# Mutating a minibinder against a bacterial PIN domain protein

The target is a bacterial PIN domain-containing protein.

Target sequence: MIAVDTNIIVRLLTNDDVSQARRAAEIIRNNEVFVTKTVLLETEWVLRYAYRIDRNTLADSVKRFLSLSNVHAEDPGSVTKAISWHESGLDFADALHLASANRAEKFVTFDRDMVKKSKEITDRYIPEVVEA

Starting binder sequence: GKLAEELKKLAKKYAEFFKRFLEESDDDDDDDDDDIVLLEILFQIAAYQLSDLAKEYAKEDGESEEEVKKIAEKVINDLRKEFEEAIEELKSR

Predicted starting complex, target first:
């Protein structure tokens, strides 16, 4: 099993550099691949802001990438929840932070939009998101 | 024109990647379903990038959105045919 950094995933998905995309494809197809939550978070951010991939396309692409039989996310239960909550309207970073806070009763934030959007989620195991 | 040539150039790069992806695929491997999913992701992102580039070009050159959309749809549909051929080849293995 290997772990990959953000650039391996970005090069594969965008085909921005042909030789690096080919090498990234070889690495991912021929290995059991572990993806940390921090790499996943950075990958989503890079694709959204540097490559301007729209929210819905990116959410679907990330979900499908993680569905590959040889691709294993860190804390897969939390990552699955984060994807679902992101599909429901939360920013991906917020969803991943909130899903990872599984030992907390409350999640405290200055982000009023996050507080509002979290109330629309119907998962019984979501921490209560409260304004600071 | 210039927009069509830039979009075709980029689409050709994606099509060549799909073909190479197939050439490097193991014919005896039972992970063809994963290769199909990966090709689907690659096409989805490629189609988005072509559409986004077309919109950027329209803003800079002042061409009509409708003409730009028509050109982009043509290029994306041609790429879709290459993608679908790759998928059918994987399914036939």
């Amino acid at each position: 099993m290997i772990a990959v950094d953000t650039n391996i995933i970005v090069r594969l998905l965008t085909n921005d550099d042909v030789s690096q995309a080919r090498r990234a494809a070889e690495i991912i197809r021929n290995n059991e691949v572990f993806v940390t939550k921090t790499v996943l978070l950075e990958t989503e951010w890079v694709l959204r802001y540097a490559y301007r991939i729209d929210r819905n396309t990116l959410a679907d692409s990330v979900k499908r990438f993680l569905s590959l039989s040889n691709v294993h996310a860190e804390d897969p239960g939390s990552v699955t929840k984060a994807i679902s909550w992101h599909e429901s309207g939360l920013d991906f970073a917020d969803a991943l932070h909130l899903a990872s806070a599984n030992r907390a009763e409350k999640f405290v934030t200055f982000d009023r939009d996050m507080v509002k959007k979290s109330k629309e989620i119907t998962d019984r195991y979501i921490p209560e998101v409260v304004e600071a | 024109g210039k927009l069509a040539e830039e979009l075709k150039k980029l689409a050709k790069k994606y099509a060549e990647f799909f073909k190479r992806f197939l050439e490097e695929s193991d014919d005896d491997d039972d992970d063809d379903d994963d290769d199909i999913v990966l090709l689907e992701i690659l096409f989805q992102i490629a189609a988005y990038q072509l559409s986004d580039l077309a919109k950027e070009y329209a803003k800079e050159d002042g061409e009509s959105e409708e003409e730009v959309k028509k050109i982009a749809e043509k290029v994306i549909n041609d790429l879709r045919k290459e993608f679908e051929e790759a998928i059918e080849e994987l399914k036939s293995r």

All structures and binding effects here are computed estimates that experiments would have to confirm.

## Along the binder's two helices

Is the S25T+E40D+E56R candidate worth pursuing for binding? Not for binding, which is predicted to be about unchanged. In the binder's first helix, T25 keeps serine's hydrogen bond to target R29. In the second, the shorter D40 still forms a salt bridge with target R64, while R56 replaces a salt bridge to target R52 with a like-charge contact. The combination is tolerated, and the starting sequence remains the working design.

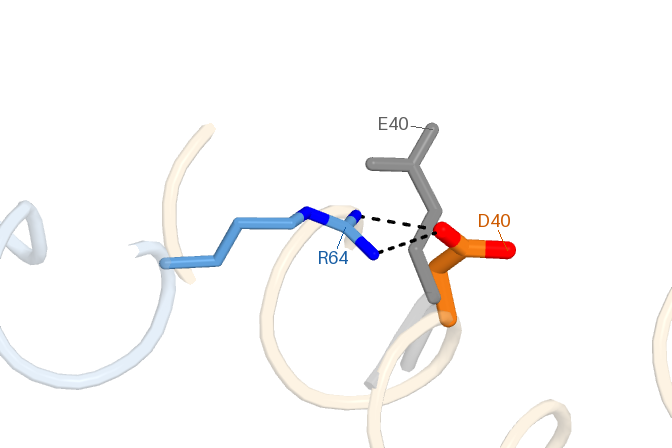
E40D beside target R64, with the old side chain in gray, the new one in orange and target residues in blue. The close-ups each come from a single predicted structure, whose polar contacts are dashed; the text follows the consensus of the predictions, so the two can differ.

Does F21R give better affinity than the working design has? No, predicted affinity is far poorer. F21, in the first helix, lies against target R29 and hydrogen-bonds to it through its own backbone. The mutant cannot be placed reliably on the target, so its contacts are unknown. Swapping a ring for a positive charge beside R29 plausibly costs packing and adds repulsion.

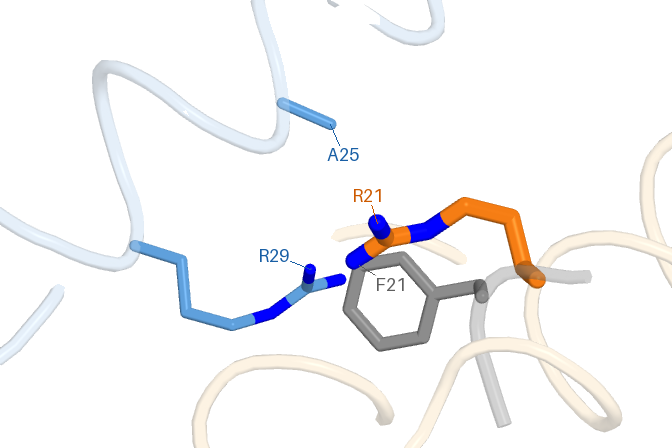
F21R with target A25 and R29.

What does Q49Y do to complex formation? It is predicted to disfavor it. Q49, in the second helix, only grazes target T14 and Y51, and tyrosine merely brushes Y51. Elsewhere, binder Q44 loses its hydrogen bond to target S61, and binder E24 replaces R20 against target R22. These small shifts do not clearly explain the loss.

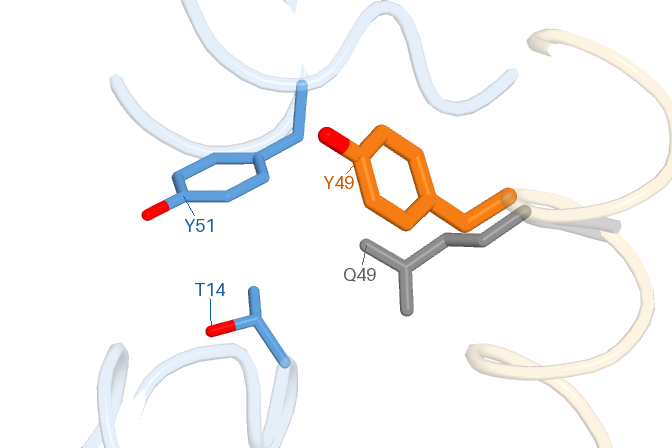
Q49Y with target T14 and Y51.

## The first helix and the loop

Does K13R+D26R+D30T help or hurt? It helps predicted binding, and this candidate becomes the working design. In the first helix, R13 does what lysine did, hydrogen-bonding to the backbone of target N15 and touching V18, while position 26 has no lasting target contact before or after. In the loop, T30 gains a hydrogen bond to target R29 that aspartate lacked, although binder F21 loses its own. The new bond may contribute, as may the reduced negative charge, but no single mutation can be credited.

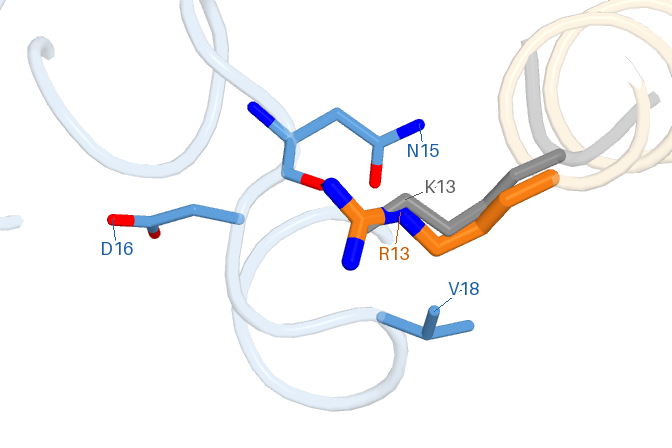
K13R with target N15, D16 and V18.

What is the net effect of R20W on binding? A predicted net gain, so W20 joins the working design. R20, in the first helix, holds a positive charge close to target R22. Tryptophan lies across R22, A25 and E26, probably relieving repulsion while covering more surface. Binder Y14 also gains hydrogen bonds to the backbone of target L13 and T14, though binder E24 loses a salt bridge with R22.

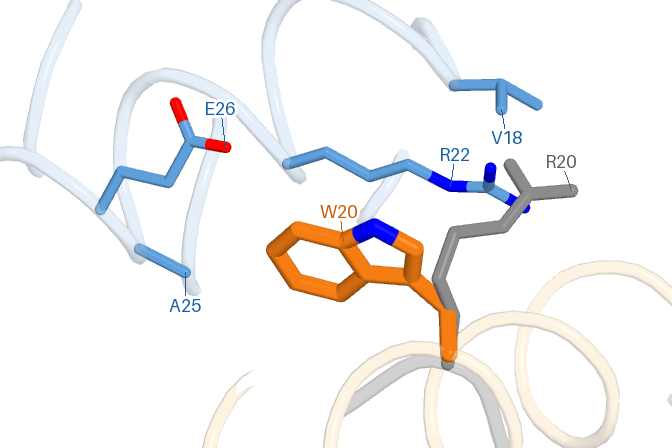
R20W with target V18, R22, A25 and E26.

Is R13Q+F17Y+W20F positive, negative or null for affinity? Null, most likely, in the prediction. All three lie in the first helix. Q13 still touches target V18 but loses the bond to N15's backbone. Y17 adds hydrogen bonds to the backbone of target L12 and A21, and F20 keeps target R22 and E26; both lose contact with A25. Gains and losses may cancel, and the working design stays.

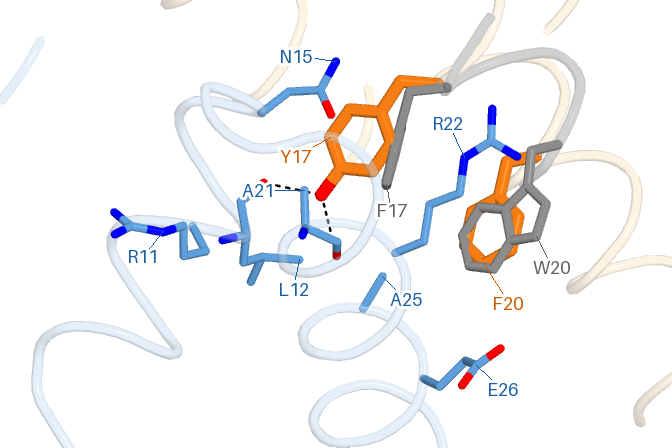
F17Y and W20F with target L12, N15, A21, R22, A25 and E26.

## Aromatic and aliphatic contacts

Is Y48R worth pursuing for binding? Not on this prediction, which shows little change. Y48, in the second helix, rests on the target's R52, I53 and D54 loop and hydrogen-bonds to the backbone of R52. Arginine trades this for a salt bridge with D54 and contact with target T57, while binder I45 loses touch with I53. The charge pair seems only to repay what is lost.

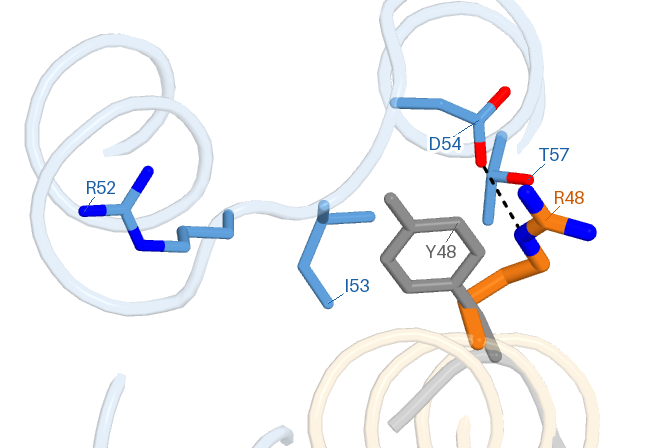
Y48R with target R52, I53, D54 and T57.

Does F21Y improve on the working design's affinity? No, predicted affinity is about equal. Tyrosine keeps the ring against target R29, adds a hydrogen bond to it and reaches target A25, while binder L38 loses contact with R29. Beside the arginine result, this suggests that an uncharged ring suits position 21, with or without a hydroxyl.

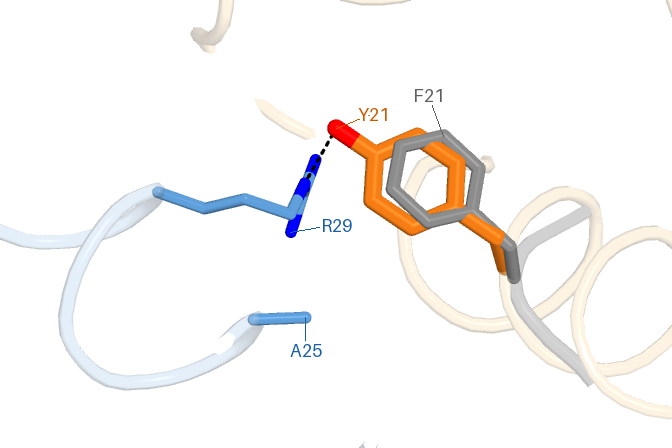
F21Y with target A25 and R29.

How does Y48H affect complex formation? It is predicted to leave it essentially unaffected. The smaller ring still touches target I53 and D54, and exchanges the hydrogen bond to R52's backbone for one to D54's side chain. Binder Q44 meanwhile loses its contacts with target T57 and D60, which may offset any benefit.

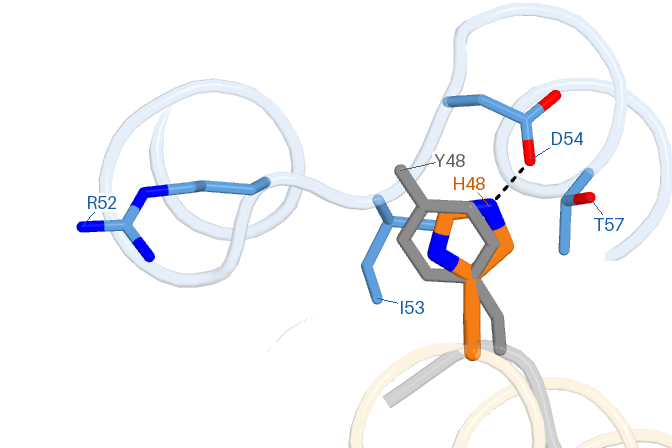
Y48H with target R52, I53, D54 and T57.

Does L42V help or hurt? Neither, according to the prediction. L42, in the second helix, sits against target L13, which the shorter valine hardly reaches. Binder I41 takes up contact with L13, perhaps compensating.

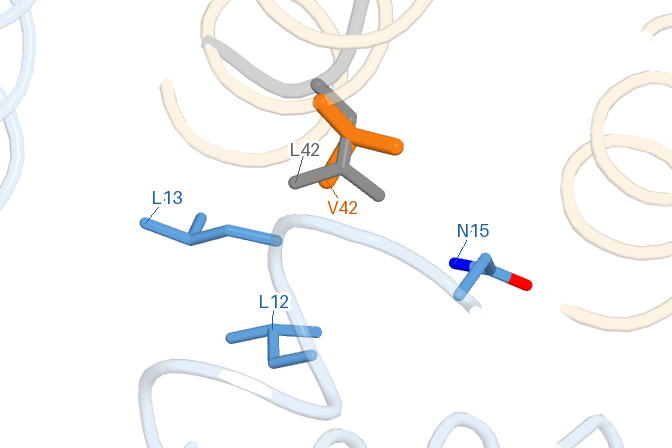
L42V with target L12, L13 and N15.

What is the net effect of Y14F? No net effect is predicted. Removing the hydroxyl from this first-helix residue removes its hydrogen bonds to the backbone of target L13 and T14, while the ring lies against T14 and N15. Those bonds appear dispensable.

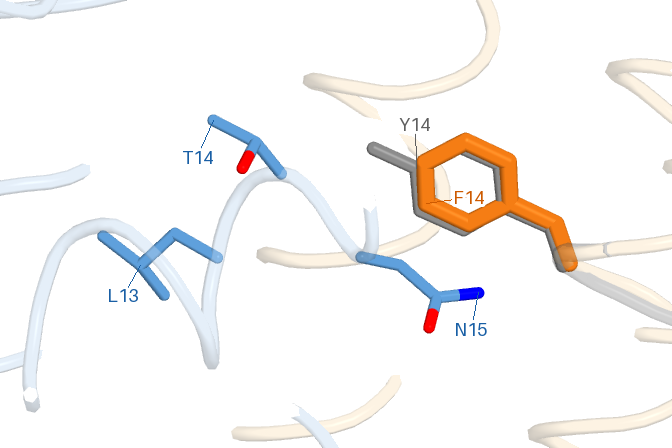
Y14F with target L13, T14 and N15.

## The target's loops around N15 and R52

Is Y48N positive, negative or null for affinity? Positive, most likely, in the prediction, and N48 enters the working design. Asparagine gives up tyrosine's contacts with target R52, stays against I53 and hydrogen-bonds to both the backbone and side chain of D54. An amide can donate and accept hydrogen bonds at once. Arginine and histidine reach D54's side chain without bonding to its backbone, so this fuller grip may be what distinguishes asparagine.

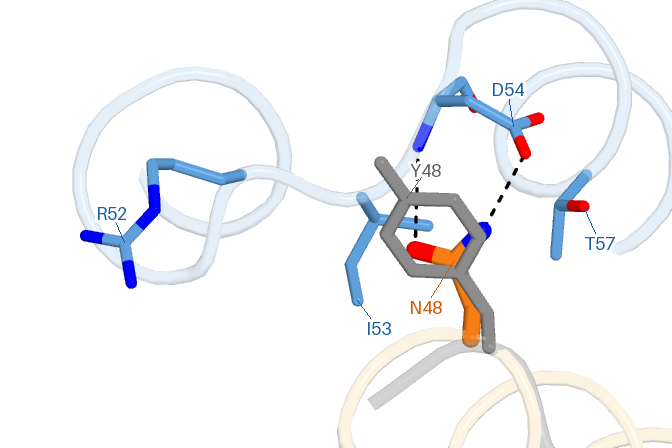
Y48N with target R52, I53, D54 and T57.

Is F17Y on its own worth pursuing? Not for binding, where the computed result hardly moves. Tyrosine again bonds to the backbone of target L12 and A21, keeping contact with N15 and R22 but losing A25. Binder Y14 loses its bonds to target L13 and T14. The added hydrogen bonds bring no evident advantage, so F17 stays.

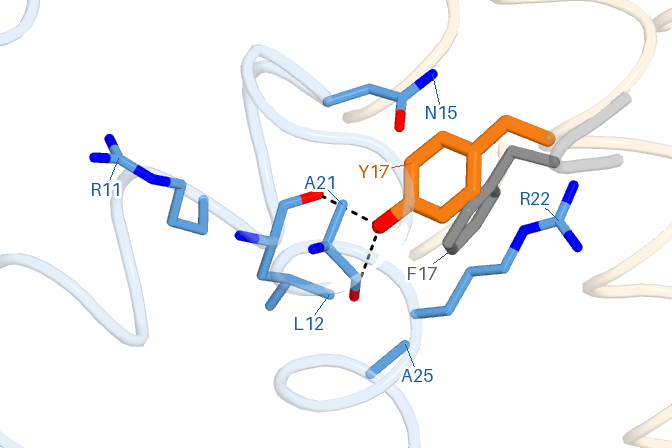
F17Y with target L12, N15, A21, R22 and A25.

Does E56R alone give better affinity? No, modelled affinity is about equal. E56 by now makes only glancing contact with target R52, and arginine lies against it despite the like charge. This position is probably peripheral enough for solvent to soften the repulsion.

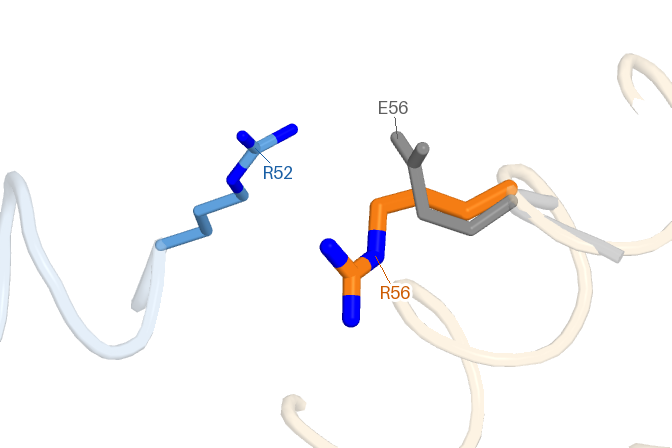
E56R with target R52.

What does I45T+D52E+E56D do to complex formation? It is predicted to disfavor it. Along the second helix, T45 still touches target I53, E52 keeps the salt bridge to target R52, and D56 gains one. The contacts do not explain the decline. A smaller, more polar threonine may cover I53 less well than isoleucine does, but this mutation is not tested alone.

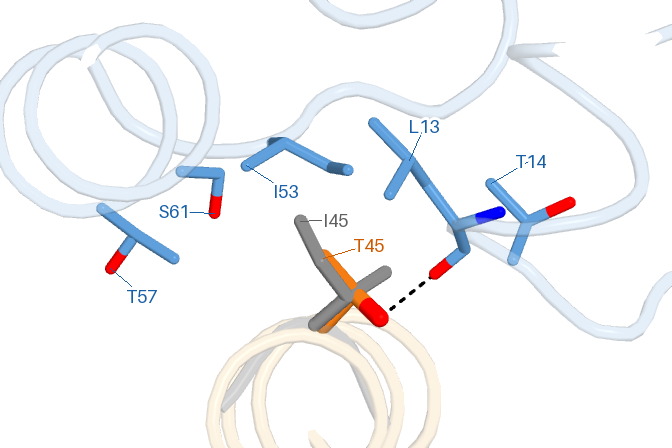
I45T with target L13, T14, I53, T57 and S61.

Does Y14Q help or hurt? Neither is predicted. Glutamine replaces the ring's packing on target T14 and N15, and its backbone bonds to L13 and T14, with a hydrogen bond to N15. Binder F17 loses target A25, and binder Q44 loses T57 and S61. Position 14 apparently does not need a ring.

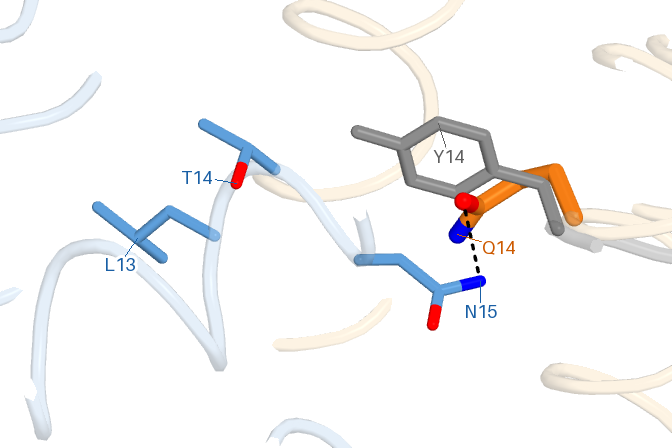
Y14Q with target L13, T14 and N15.

## The second helix and its flanks

What is the net effect of Y14Q+Q44A+N48E? No net effect on predicted binding. Q14 again bonds to target N15. In the second helix, A44 gives up glutamine's hydrogen bonds to target D60 and S61. E48 stays against target I53 and bonds to T57, but puts a negative charge near D54 in place of asparagine's bonds. The contacts leave it unclear why these losses are tolerated, and they caution against treating N48's bonds as essential.

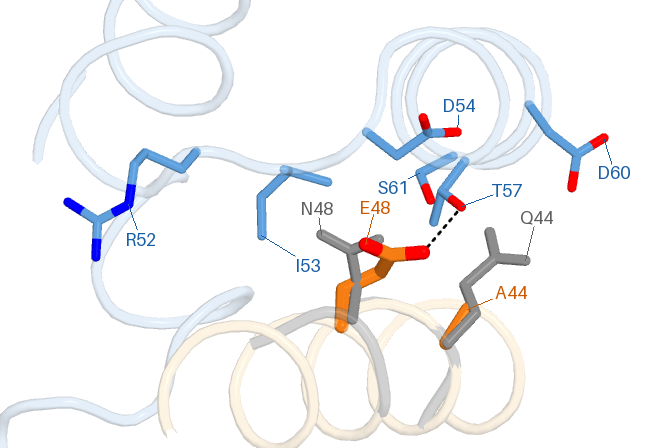
N48E and Q44A with target I53, D54, T57, D60 and S61.

Is Y14D+D28E+I41V positive, negative or null for affinity? Null, most likely, as computed. D14 trades the ring's contacts for a hydrogen bond to target N15. In the loop, E28 keeps the salt bridge with target R29 and adds a bond to N30. In the second helix, V41 retains target S61 and R64 but no longer reaches F65, while binder L38 gains target L68. Small gains may balance small losses.

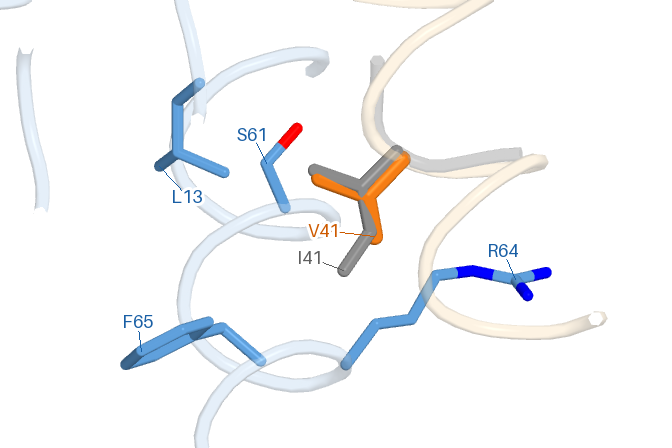
I41V with target L13, S61, R64 and F65.

Is T30N+D34F+Q49N worth pursuing for binding? No, it is predicted to bind far worse. Binder N30 loses threonine's hold on target R29. In the second helix, D34 hydrogen-bonds to the backbone and side chain of target S69; phenylalanine cannot, and instead lies against target I28, R29 and L68. N49, like glutamine, only skims the target, and binder Y14 loses its backbone bonds. The lost polar anchors at R29 and S69 are plausible causes, though the mutations cannot be separated.

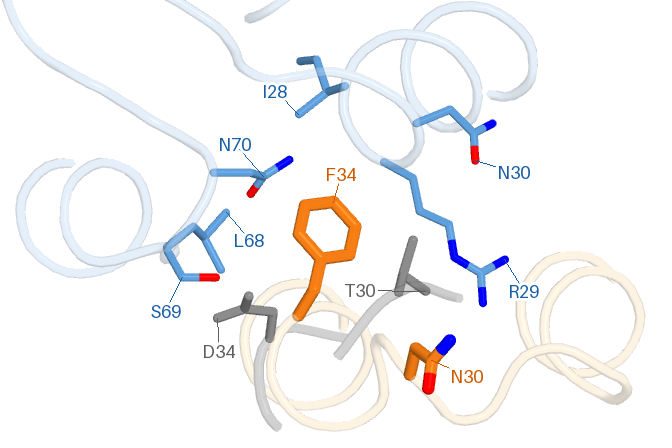
D34F and T30N with target I28, R29, L68 and S69.

## The whole interface

The best design carries K13R+R20W+D26R+D30T+Y48N. It is predicted to bind far better than the starting sequence, with a confidently modelled interface.

Final binder sequence: GKLAEELKKLAKRYAEFFKWFLEESRDDDTDDDDDIVLLEILFQIAANQLSDLAKEYAKEDGESEEEVKKIAEKVINDLRKEFEEAIEELKSR

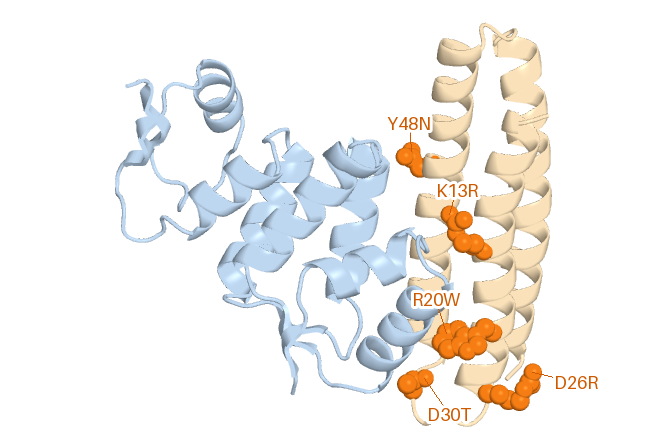
The final complex, with the target in pale blue, the binder in pale orange and the side chains that differ from the start as orange spheres.

The predictions favor uncharged rings along the binder's first helix: F17 against target N15, A21 and R22, W20 across R22, A25 and E26, and phenylalanine or tyrosine at 21 against R29. Binder D28, T30 and D35 surround that arginine with acidic and hydrogen-bonding partners.

Along the second helix, the favored design keeps binder D34 bonded to target S69, and acidic E40 and D52 paired with target R64 and R52. Its aliphatic V37, L38, I41, L42 and I45 cover a patch that includes target L12, L13, I53, F65 and L68. At position 48, the predictions prefer a small amide that bonds to target D54. Binder positions 14 and 56 accept varied chemistry, and 42 tolerates valine.

The predictions argue against arginine at binder positions 20 and 21, beside the target's own arginines, and against tyrosine at 49. They also disfavor the combinations I45T+D52E+E56D and, more strongly, T30N+D34F+Q49N, so I45, T30 and D34 are sensible to keep even though their individual contributions remain unresolved.